# Antibody substitutions against a Shewanella PilZ domain

The binder, an antibody Fv, covers a surface made mostly of β-strands, with a few adjoining loop residues, on a PilZ domain-containing protein from Shewanella. Every structure and outcome described here comes from computational prediction, not measurement.

Target sequence: MGDDNVESFKERRTSLRVDLESEEVRLGWQDKDEQLRTDTATCVDLSRKGLLFEYRQPFPQGALVEVTFNSGSDAQNTVKGQVCRCTESQTGYRIALQLF

Starting design: VH: DVQLQESGPSLVKPSQTLSLTCSVTGDSITNNAWSWIRKFPGNRLEYMGYVANGDGAYYNPSLKSRISITRDTSKNQYYLDLNSVTTEDTATYYCANIFGQYWGQGTLVTVSA VL: DIVLTQSPATLSVTPGNSVSLSCRASQSIEYKLHWYQQKSHESPRLLIKYASERESGIPSRFRGRGRGTRFRLSINSVETEDFGMYFCQQDATAHFTFGGGTKLEIK

Predicted structure:
């Protein structure tokens, strides 16, 4: 993957982010009381190393989060990661995961 | 390819501390969370705990008073320290990432006087 | 603690036949149930994650299903390389636990 692939990847990544269009995903995590939580959220951006989603509540840095695409279908795919950034937005929070 | 390798003593005396190292190659340990699992004689598996970024750790409640899992990002290694061992701690110890995609080969540790 | 009960403890099968292994959780773990294979003198190998998602490189003859408290691992047309121990594991709470295992052996 030379320099041409790097430029193509950046271009495709930018295009991928636009093409992802607010996809609904299922979140899974454990709260501070170790209770299992499940809810839906909006995936804003997805790359090989990271996932950005919007949700109505914040997540602490370091929290482990599961994100499921296409829940309940034979195309279902679950990724896991750790929260590396959480910032406020006008409608809630934007949470960045470093994917494992 | 991510690879994990356990190292440390194969024999530890009762009341001593069992100390093991997991060396990770093929990726930075900051890209995952890392666990220790042990297998007792008789094929019973026990999850011991994990360590994650920010050096946050989770420990199995039955071990919480005796266990420490730490990491050194500059060496790309993480560690198990289990204090005050007894013969009941004899097991094969495995390092693995938290979600079980990568495992070391395992190392048998015998606790014996 | 969430207790995972696997049955049967031992399952004898002739290669080519199909089997089904059971894992029951003491409380609902939704779909947070994972299956591992461990052959003699080897490390555990992740087969199925989240009840039904096959890990990369796992043959399609391995299929998982279940939700809540009852889970099954099916192996269609068992091959000689499939003999060994099978463990279920849950991560629904921070205290991850394993089942006691099912030994799959040649009949």
């Amino acid at each position: 993957m030379g320099d041409d692939n790097v430029e193509s990847f950046k271009e495709r990544r930018t295009s991928l982010r636009v093409d992802l269009e607010s996809e609904e995903v299922r979140l899974g995590w454990q709260d501070k009381d170790e209770q299992l939580r499940t809810d839906t959220a909006t995936c804003v951006d997805l790359s090989r190393k990271g996932l950005l989603f919007e949700y109505r509540q914040p997540f602490p840095q370091g929290a482990l989060v599961e994100v499921t695409f296409n829940s309940g279908s034979d195309a279902q795919n679950t990724v896991k990661g750790q929260v590396c950034r959480c910032t406020e937005s006008q409608t809630g929070y934007r949470i960045a995961l470093q994917l494992f | 390819d991510v690879q994990l390798q356990e190292s440390g003593p194969s024999l530890v005396k009762p009341s001593q501390t069992l100390s093991l190292t997991c060396s990770v190659t093929g990726d930075s340990i900051t890209n995952n969370a890392w666990s220790w699992i042990r297998k007792f004689p008789g094929n019973r598996l026990e999850y011991m705990g994990y360590v994650a970024n920010g050096d946050g750790a989770y420990y199995n409640p039955s071990l919480k008073s005796r266990i420490s899992i730490t990491r050194d990002t500059s060496k790309n290694q993480y560690y198990l320290d289990l204090n005050s061992v007894t013969t009941e701690d004899t097991a094969t110890y495995y390092c693995a990432n938290i979600f079980g995609q990568y495992w070391g080969q395992g190392t048998l540790v015998t606790v014996s006087a | 603690d969430i207790v995972l009960t696997q049955s049967p403890a031992t399952l004898s099968v002739t290669p080519g036949n199909s089997v089904s292994l059971s894992c029951r959780a003491s409380q609902s773990i939704e779909y947070k149930l994972h299956w591992y294979q461990q052959k003699s003198h080897e490390s555990p190998r992740l087969l199925i994650k989240y009840a039904s998602e096959r890990e990369s490189g796992i043959p399609s003859r391995f299929r998982g299903r279940g939700r809540g408290t009852r889970f099954r691992l099916s192996i269609n047309s068992v091959e000689t390389e499939d003999f060994g121990m099978y463990f279920c594991q849950q991560d629904a709470t921070a205290h991850f636990t394993f089942g006691g295992g099912t030994k799959l052996e040649i009949k």

Numbering runs sequentially along each chain, without an antibody numbering scheme. Binder residues are labelled heavy-chain or light-chain, and all others belong to the target. Each step is compared with the parent sequence, the best design up to that point.

## Step 1: light-chain Lys91

Lysine goes in place of light-chain Asp91, which forms a salt bridge with target Lys80 and lies near the like-charged Glu66. The variant greatly underperforms in silico and has no reliable pose. Reversing the charge probably turns the attraction to Lys80 into repulsion, outweighing any relief near Glu66.

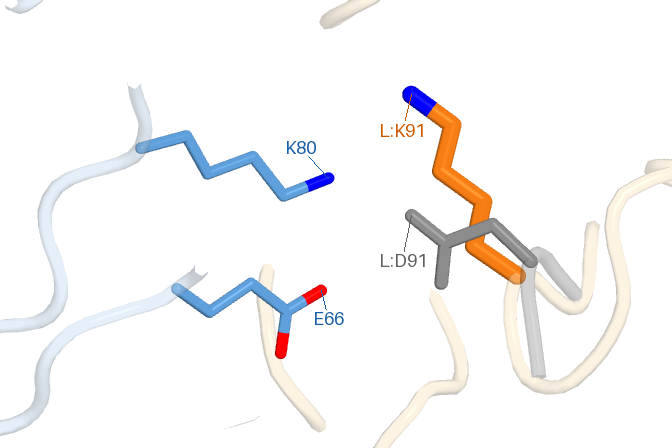
Lysine in place of light-chain Asp91, overlaid on the parent pose near Glu66 and Lys80, with the old side chain gray, the new one orange and target residues blue. In every panel, a dashed line is a polar contact in that particular model; some don't hold up in repeat predictions, and the text doesn't count them.

## Step 2: light-chain Leu50

Leucine goes in place of light-chain Tyr50, which hydrogen-bonds to target Glu66 and lies against Glu66 and Thr78. The substitution is computed to be highly unfavorable, leaving the binding mode uncertain. Leucine lacks both the hydroxyl and the broad ring, and either loss could matter.

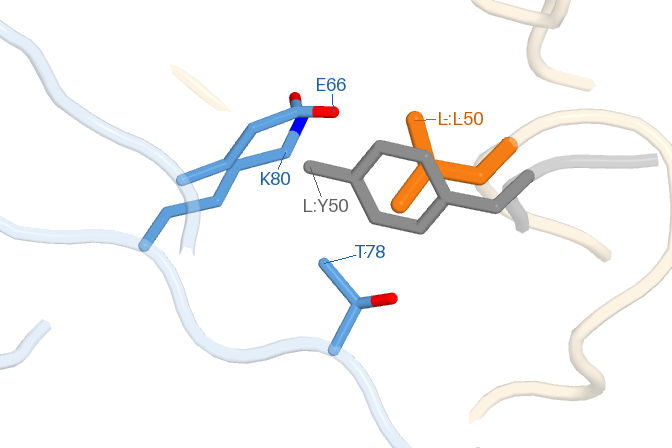
Leucine in place of light-chain Tyr50, with target Glu66, Thr78 and Lys80.

## Step 3: heavy-chain Phe53 and Trp99, light-chain Asn91 and Trp94

Phenylalanine goes in place of heavy-chain Asn53, which hydrogen-bonds to Gln82, and tryptophan in place of heavy-chain Phe99, which grazes Lys80. Asparagine replaces light-chain Asp91, the partner of Lys80, and tryptophan replaces light-chain Ala94, at the edge of Gln30 and Glu34.

The modelled interaction gets much weaker, with no dependable pose. The lost charge and added bulk are both plausible causes, but cannot be separated.

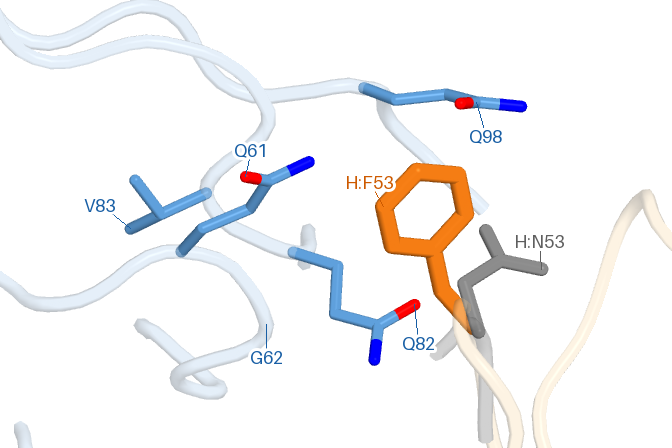
Phenylalanine in place of heavy-chain Asn53, near target Gln82, Val83 and Gln98.

## Step 4: light-chain Ile92

Isoleucine goes in place of light-chain Ala92, which only brushes target Leu36. The variant performs about the same in silico and is not kept. Isoleucine packs against Leu36, and light-chain Glu53 settles against Gln76, but the extra contact brings no evident benefit.

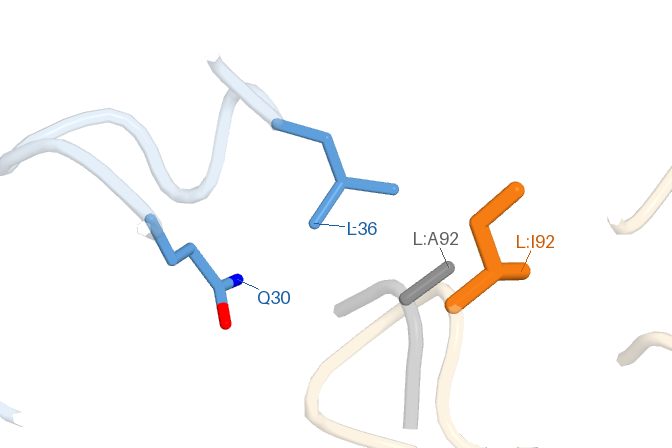
Isoleucine in place of light-chain Ala92, with target Gln30 and Leu36.

## Step 5: heavy-chain Val99

Valine goes in place of heavy-chain Phe99, which has only marginal contact with target Lys80. This design far outperforms the parent sequence in silico and replaces it. Valine rests against both Lys80 and Phe100. A compact, branched side chain may fit more easily between the lysine's aliphatic stem and the target's ring.

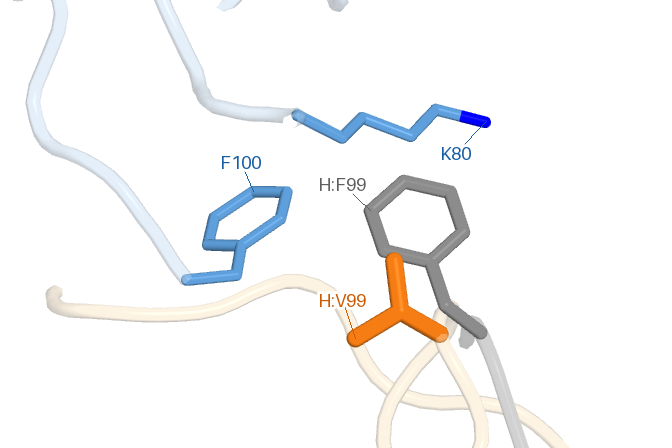
Valine in place of heavy-chain Phe99, with target Lys80 and Phe100.

## Step 6: heavy-chain Gly50

Glycine goes in place of heavy-chain Tyr50, which lies against target Leu64. The modelled interaction gets weaker. Glycine makes no lasting target contact, although heavy-chain Ala33 now meets Phe100. Removing the ring probably uncovers Leu64 and may also loosen the antibody's own packing.

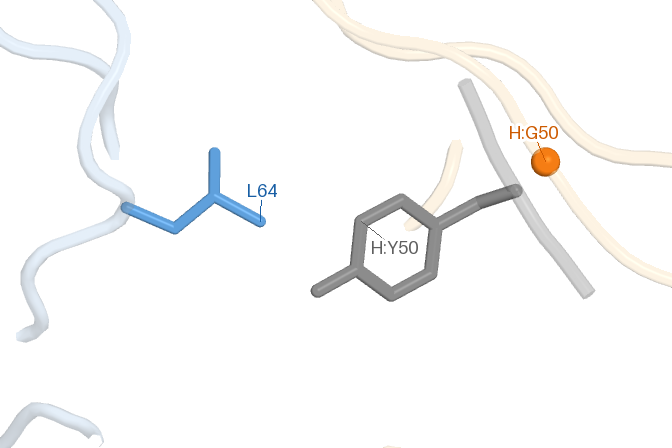
Glycine in place of heavy-chain Tyr50, with target Leu64.

## Step 7: heavy-chain Val31, Leu32 and Met33, light-chain Thr49

Valine goes in place of heavy-chain Asn31, which hydrogen-bonds to and packs against Gln98, and leucine in place of heavy-chain Asn32, which rests on Phe100. Methionine replaces heavy-chain Ala33, which skims Leu64 and Phe100, and threonine replaces light-chain Lys49, which skims Thr78.

The combination is computed to be strongly unfavorable, and no trustworthy pose emerges. Rebuilding this stretch of CDR-H1 may crowd Phe100, though no substitution can be singled out.

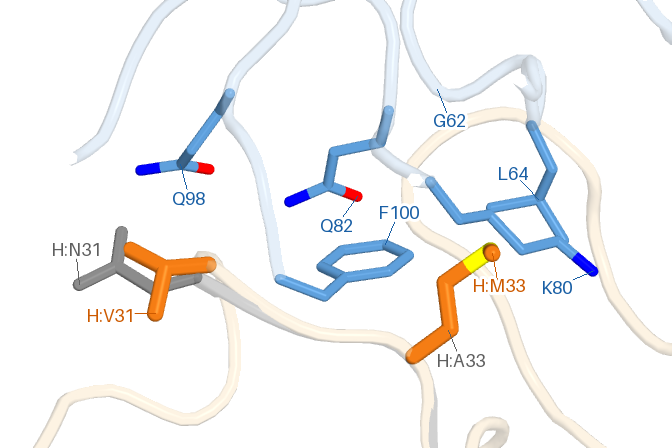
Methionine in place of heavy-chain Ala33 and valine in place of heavy-chain Asn31, overlaid on the parent pose near Leu64, Gln98 and Phe100.

## Step 8: light-chain His32

Histidine goes in place of light-chain Lys32, which forms a salt bridge with target Glu66. The modelled interaction gets stronger, and this becomes the parent sequence. Histidine hydrogen-bonds to Glu66 and packs against Leu36. Its flat, polar ring plausibly suits a spot where an acid adjoins a hydrophobic side chain.

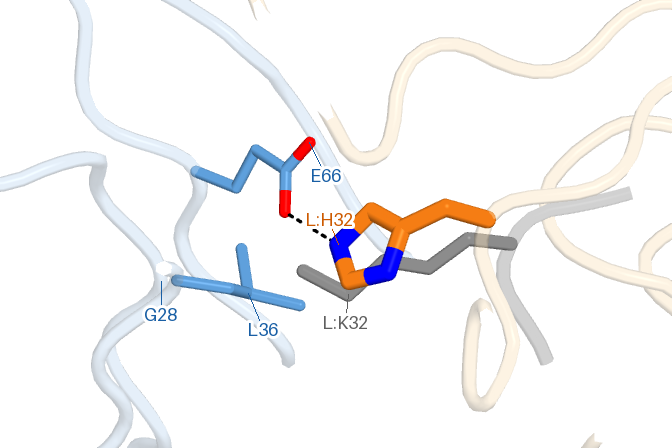
Histidine in place of light-chain Lys32, with target Gly28, Leu36 and Glu66.

## Step 9: heavy-chain Ser31, Phe53 and Ala101, light-chain Ala53

Serine goes in place of heavy-chain Asn31 and phenylalanine in place of heavy-chain Asn53. Both asparagines hydrogen-bond to Gln98, and the latter has a backbone hydrogen bond with Gln82. Alanine replaces both heavy-chain Gln101, which grazes Phe100, and light-chain Glu53, which hydrogen-bonds to Gln76 and Thr78 while lying along Gln76, Asn77 and Thr78.

In silico, the variant underperforms by a wide margin, without a credible pose. Stripping polar contacts from both chains together may be responsible.

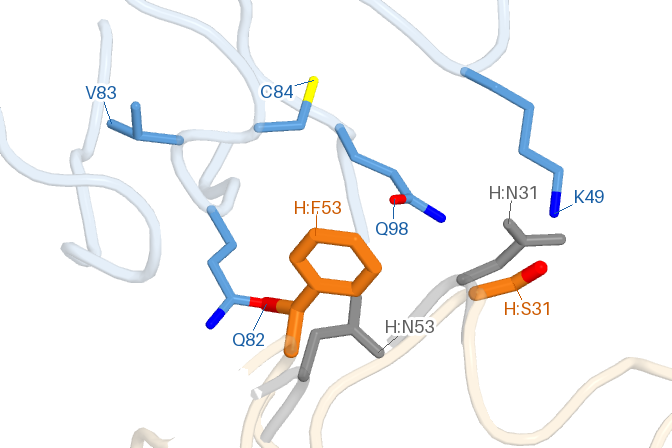
Phenylalanine in place of heavy-chain Asn53 and serine in place of heavy-chain Asn31, near target Lys49, Gln82 and Gln98.

## Step 10: light-chain Asn31

Asparagine goes in place of light-chain Tyr31, which in the current parent only grazes target Arg26. The modelled interaction is essentially unchanged, so tyrosine stays. Asparagine just reaches Gln76, apparently trading one marginal contact for another.

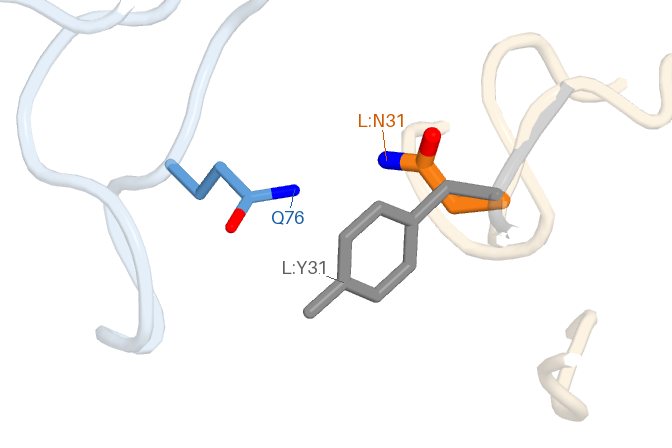
Asparagine in place of light-chain Tyr31 near target Gln76, with the parent overlaid on the new pose.

## Step 11: heavy-chain Pro31 and Leu32, light-chain Leu32 and Arg53

Proline goes in place of heavy-chain Asn31, which hydrogen-bonds to Gln98, and leucine in place of heavy-chain Asn32, which contacts Phe100. Leucine also replaces light-chain His32, the partner of Leu36 and Glu66, and arginine replaces light-chain Glu53, which engages Gln76 through Thr78.

The set is computed to be very unfavorable, and its placement is unresolved. Arginine cannot accept hydrogen bonds as glutamate does, but the other substitutions could be equally damaging.

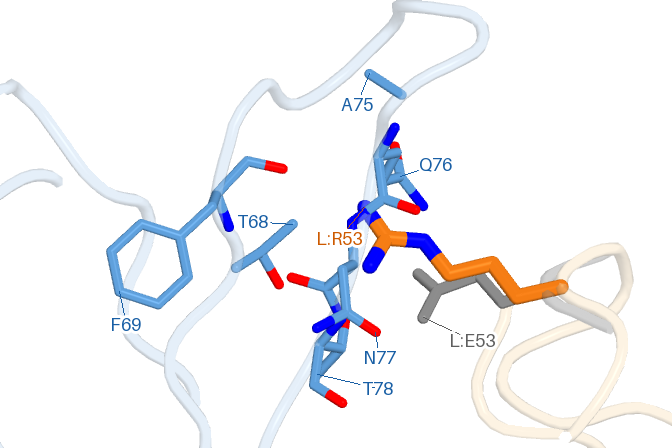
Arginine in place of light-chain Glu53, overlaid on the parent pose near Gln76, Asn77 and Thr78.

## Step 12: heavy-chain Glu52 and Phe99, light-chain Asp30 and Ile93

Glutamate goes in place of heavy-chain Ala52, which brushes Gln82, and phenylalanine in place of heavy-chain Val99, which packs against Lys80 and Phe100. Aspartate replaces light-chain Glu30, in faint contact with Leu36 and Thr38, and isoleucine replaces light-chain Thr93, in faint contact with Gln30.

The modelled interaction gets far weaker. Yet heavy-chain Glu52 meets Leu64, heavy-chain Phe99 retains valine's partners, and light-chain Asp30 forms a salt bridge with Arg26. Other contacts appear too, while hydrogen bonds from light-chain Lys49 to Thr78 and light-chain Ala92 to Gln30 disappear. Undoing step 5 may contribute, but the contacts do not clearly explain the drop.

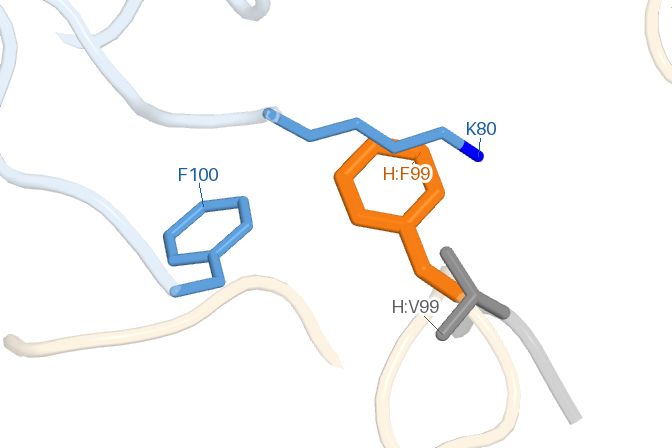
Phenylalanine in place of heavy-chain Val99, with target Lys80 and Phe100.

## Step 13: heavy-chain Gly33

Glycine goes in place of heavy-chain Ala33, which now rests on target Phe100. The substitution is computed to be roughly neutral and is not carried forward. Glycine hardly reaches the ring, suggesting that the methyl group adds little.

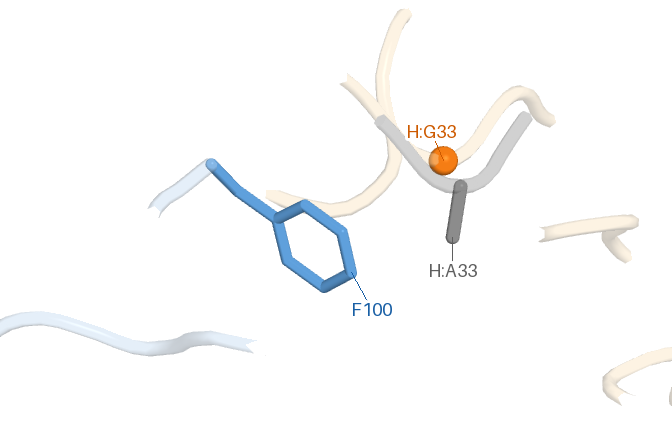
Glycine in place of heavy-chain Ala33, with target Phe100.

## Step 14: heavy-chain Val33 and Ile50, light-chain Lys31 and Leu94

Valine goes in place of heavy-chain Ala33, which packs against Phe100, and isoleucine in place of heavy-chain Tyr50, which covers Leu64. Lysine replaces light-chain Tyr31, which skims Arg26, and leucine replaces light-chain Ala94, which skims Gln30 and Glu34.

The design underperforms badly in silico. The pose shifts, and heavy-chain Asn31 loses its hydrogen bond to Gln98. Valine still meets Phe100, but the other new residues make no stable target contact. Losing heavy-chain Tyr50 may be partly responsible, as step 6 suggests.

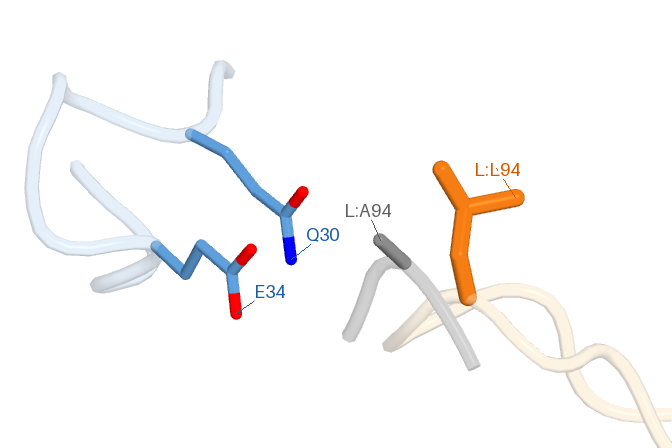
Leucine in place of light-chain Ala94, with target Gln30 and Glu34.

## Step 15: heavy-chain Pro27

Proline goes in place of heavy-chain Asp27, which forms a salt bridge with target Lys49. The variant is on a par with the parent sequence in silico, and aspartate is retained. Proline has no persistent target contact, and heavy-chain Val99 slips off Phe100. The salt bridge appears dispensable.

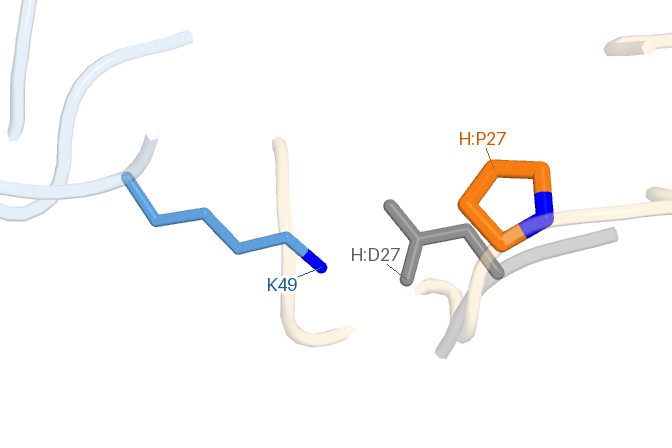
Proline in place of heavy-chain Asp27, with target Lys49.

## Step 16: heavy-chain Asp31, Leu52 and Leu53, light-chain Tyr96

Aspartate goes in place of heavy-chain Asn31, which hydrogen-bonds to Gln98. Leucine replaces both heavy-chain Ala52, which brushes Gln82, and heavy-chain Asn53, which hydrogen-bonds with Gln82 and Gln98. Tyrosine replaces light-chain Phe96, which grazes Lys80.

Together they are computed to be favorable and are kept. Heavy-chain Asp31 forms a salt bridge with target Lys49 and a backbone hydrogen bond with Gln98. Both leucines pack against Gln82, and heavy-chain Leu53 also covers Gln98 and Phe100 while keeping the backbone bond with Gln82. Light-chain Tyr96 hydrogen-bonds to Lys80.

These gains seem to outweigh the departure of heavy-chain Tyr50 from Leu64 and the loss of hydrogen bonds from light-chain His32 and Tyr50 to Glu66. No single substitution can take the credit.

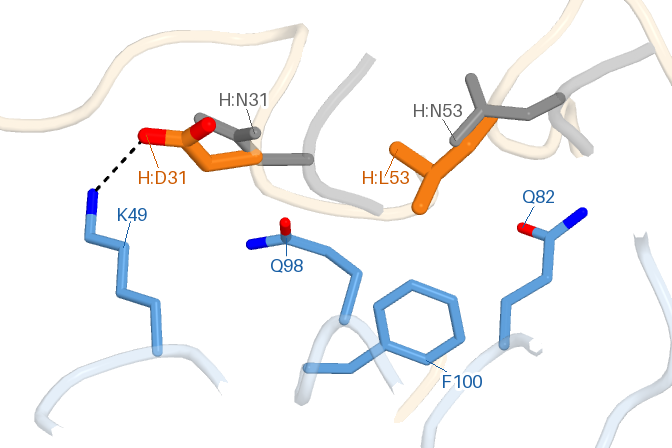
Aspartate in place of heavy-chain Asn31 and leucine in place of heavy-chain Asn53, with target Lys49, Gln82, Gln98 and Phe100.

## The resulting design

The best design overall combines steps 5, 8 and 16. It far outperforms the starting design in silico, with a confidently predicted interface.

Final design: VH: DVQLQESGPSLVKPSQTLSLTCSVTGDSITDNAWSWIRKFPGNRLEYMGYVLLGDGAYYNPSLKSRISITRDTSKNQYYLDLNSVTTEDTATYYCANIVGQYWGQGTLVTVSA VL: DIVLTQSPATLSVTPGNSVSLSCRASQSIEYHLHWYQQKSHESPRLLIKYASERESGIPSRFRGRGRGTRFRLSINSVETEDFGMYFCQQDATAHYTFGGGTKLEIK

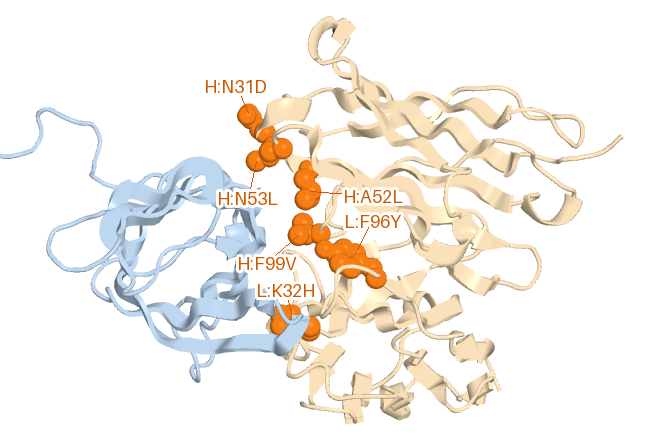
The whole final complex, with the target pale blue, the binder pale orange and side chains that differ from the start as orange spheres.

## What this target wants from a binder

Around target Lys80 and Phe100, the predictions favor an acid at light-chain 91 and compact valine at heavy-chain 99. Near Glu66, they favor rings: light-chain His32 reaching Leu36 and light-chain Tyr50 reaching Thr78. Both lose their Glu66 hydrogen bonds in the best design, so their packing may matter more.

Heavy-chain Asp31 facing target Lys49, leucines at heavy-chain 52 and 53 over Gln82, and light-chain Tyr96 facing Lys80 are favored as a group. Light-chain Glu53 maintains hydrogen bonds to Gln76 and Thr78, though its importance is never tested alone.

The predictions argue against lysine at light-chain 91, leucine at light-chain 50 and glycine at heavy-chain 50. Phenylalanine at heavy-chain 53 and leucine at heavy-chain 32 are suspect, but appear only in combinations. The single substitutions at heavy-chain 27 and 33 and light-chain 31 and 92 make little computed difference, a reminder that gaining or losing a contact need not change predicted binding.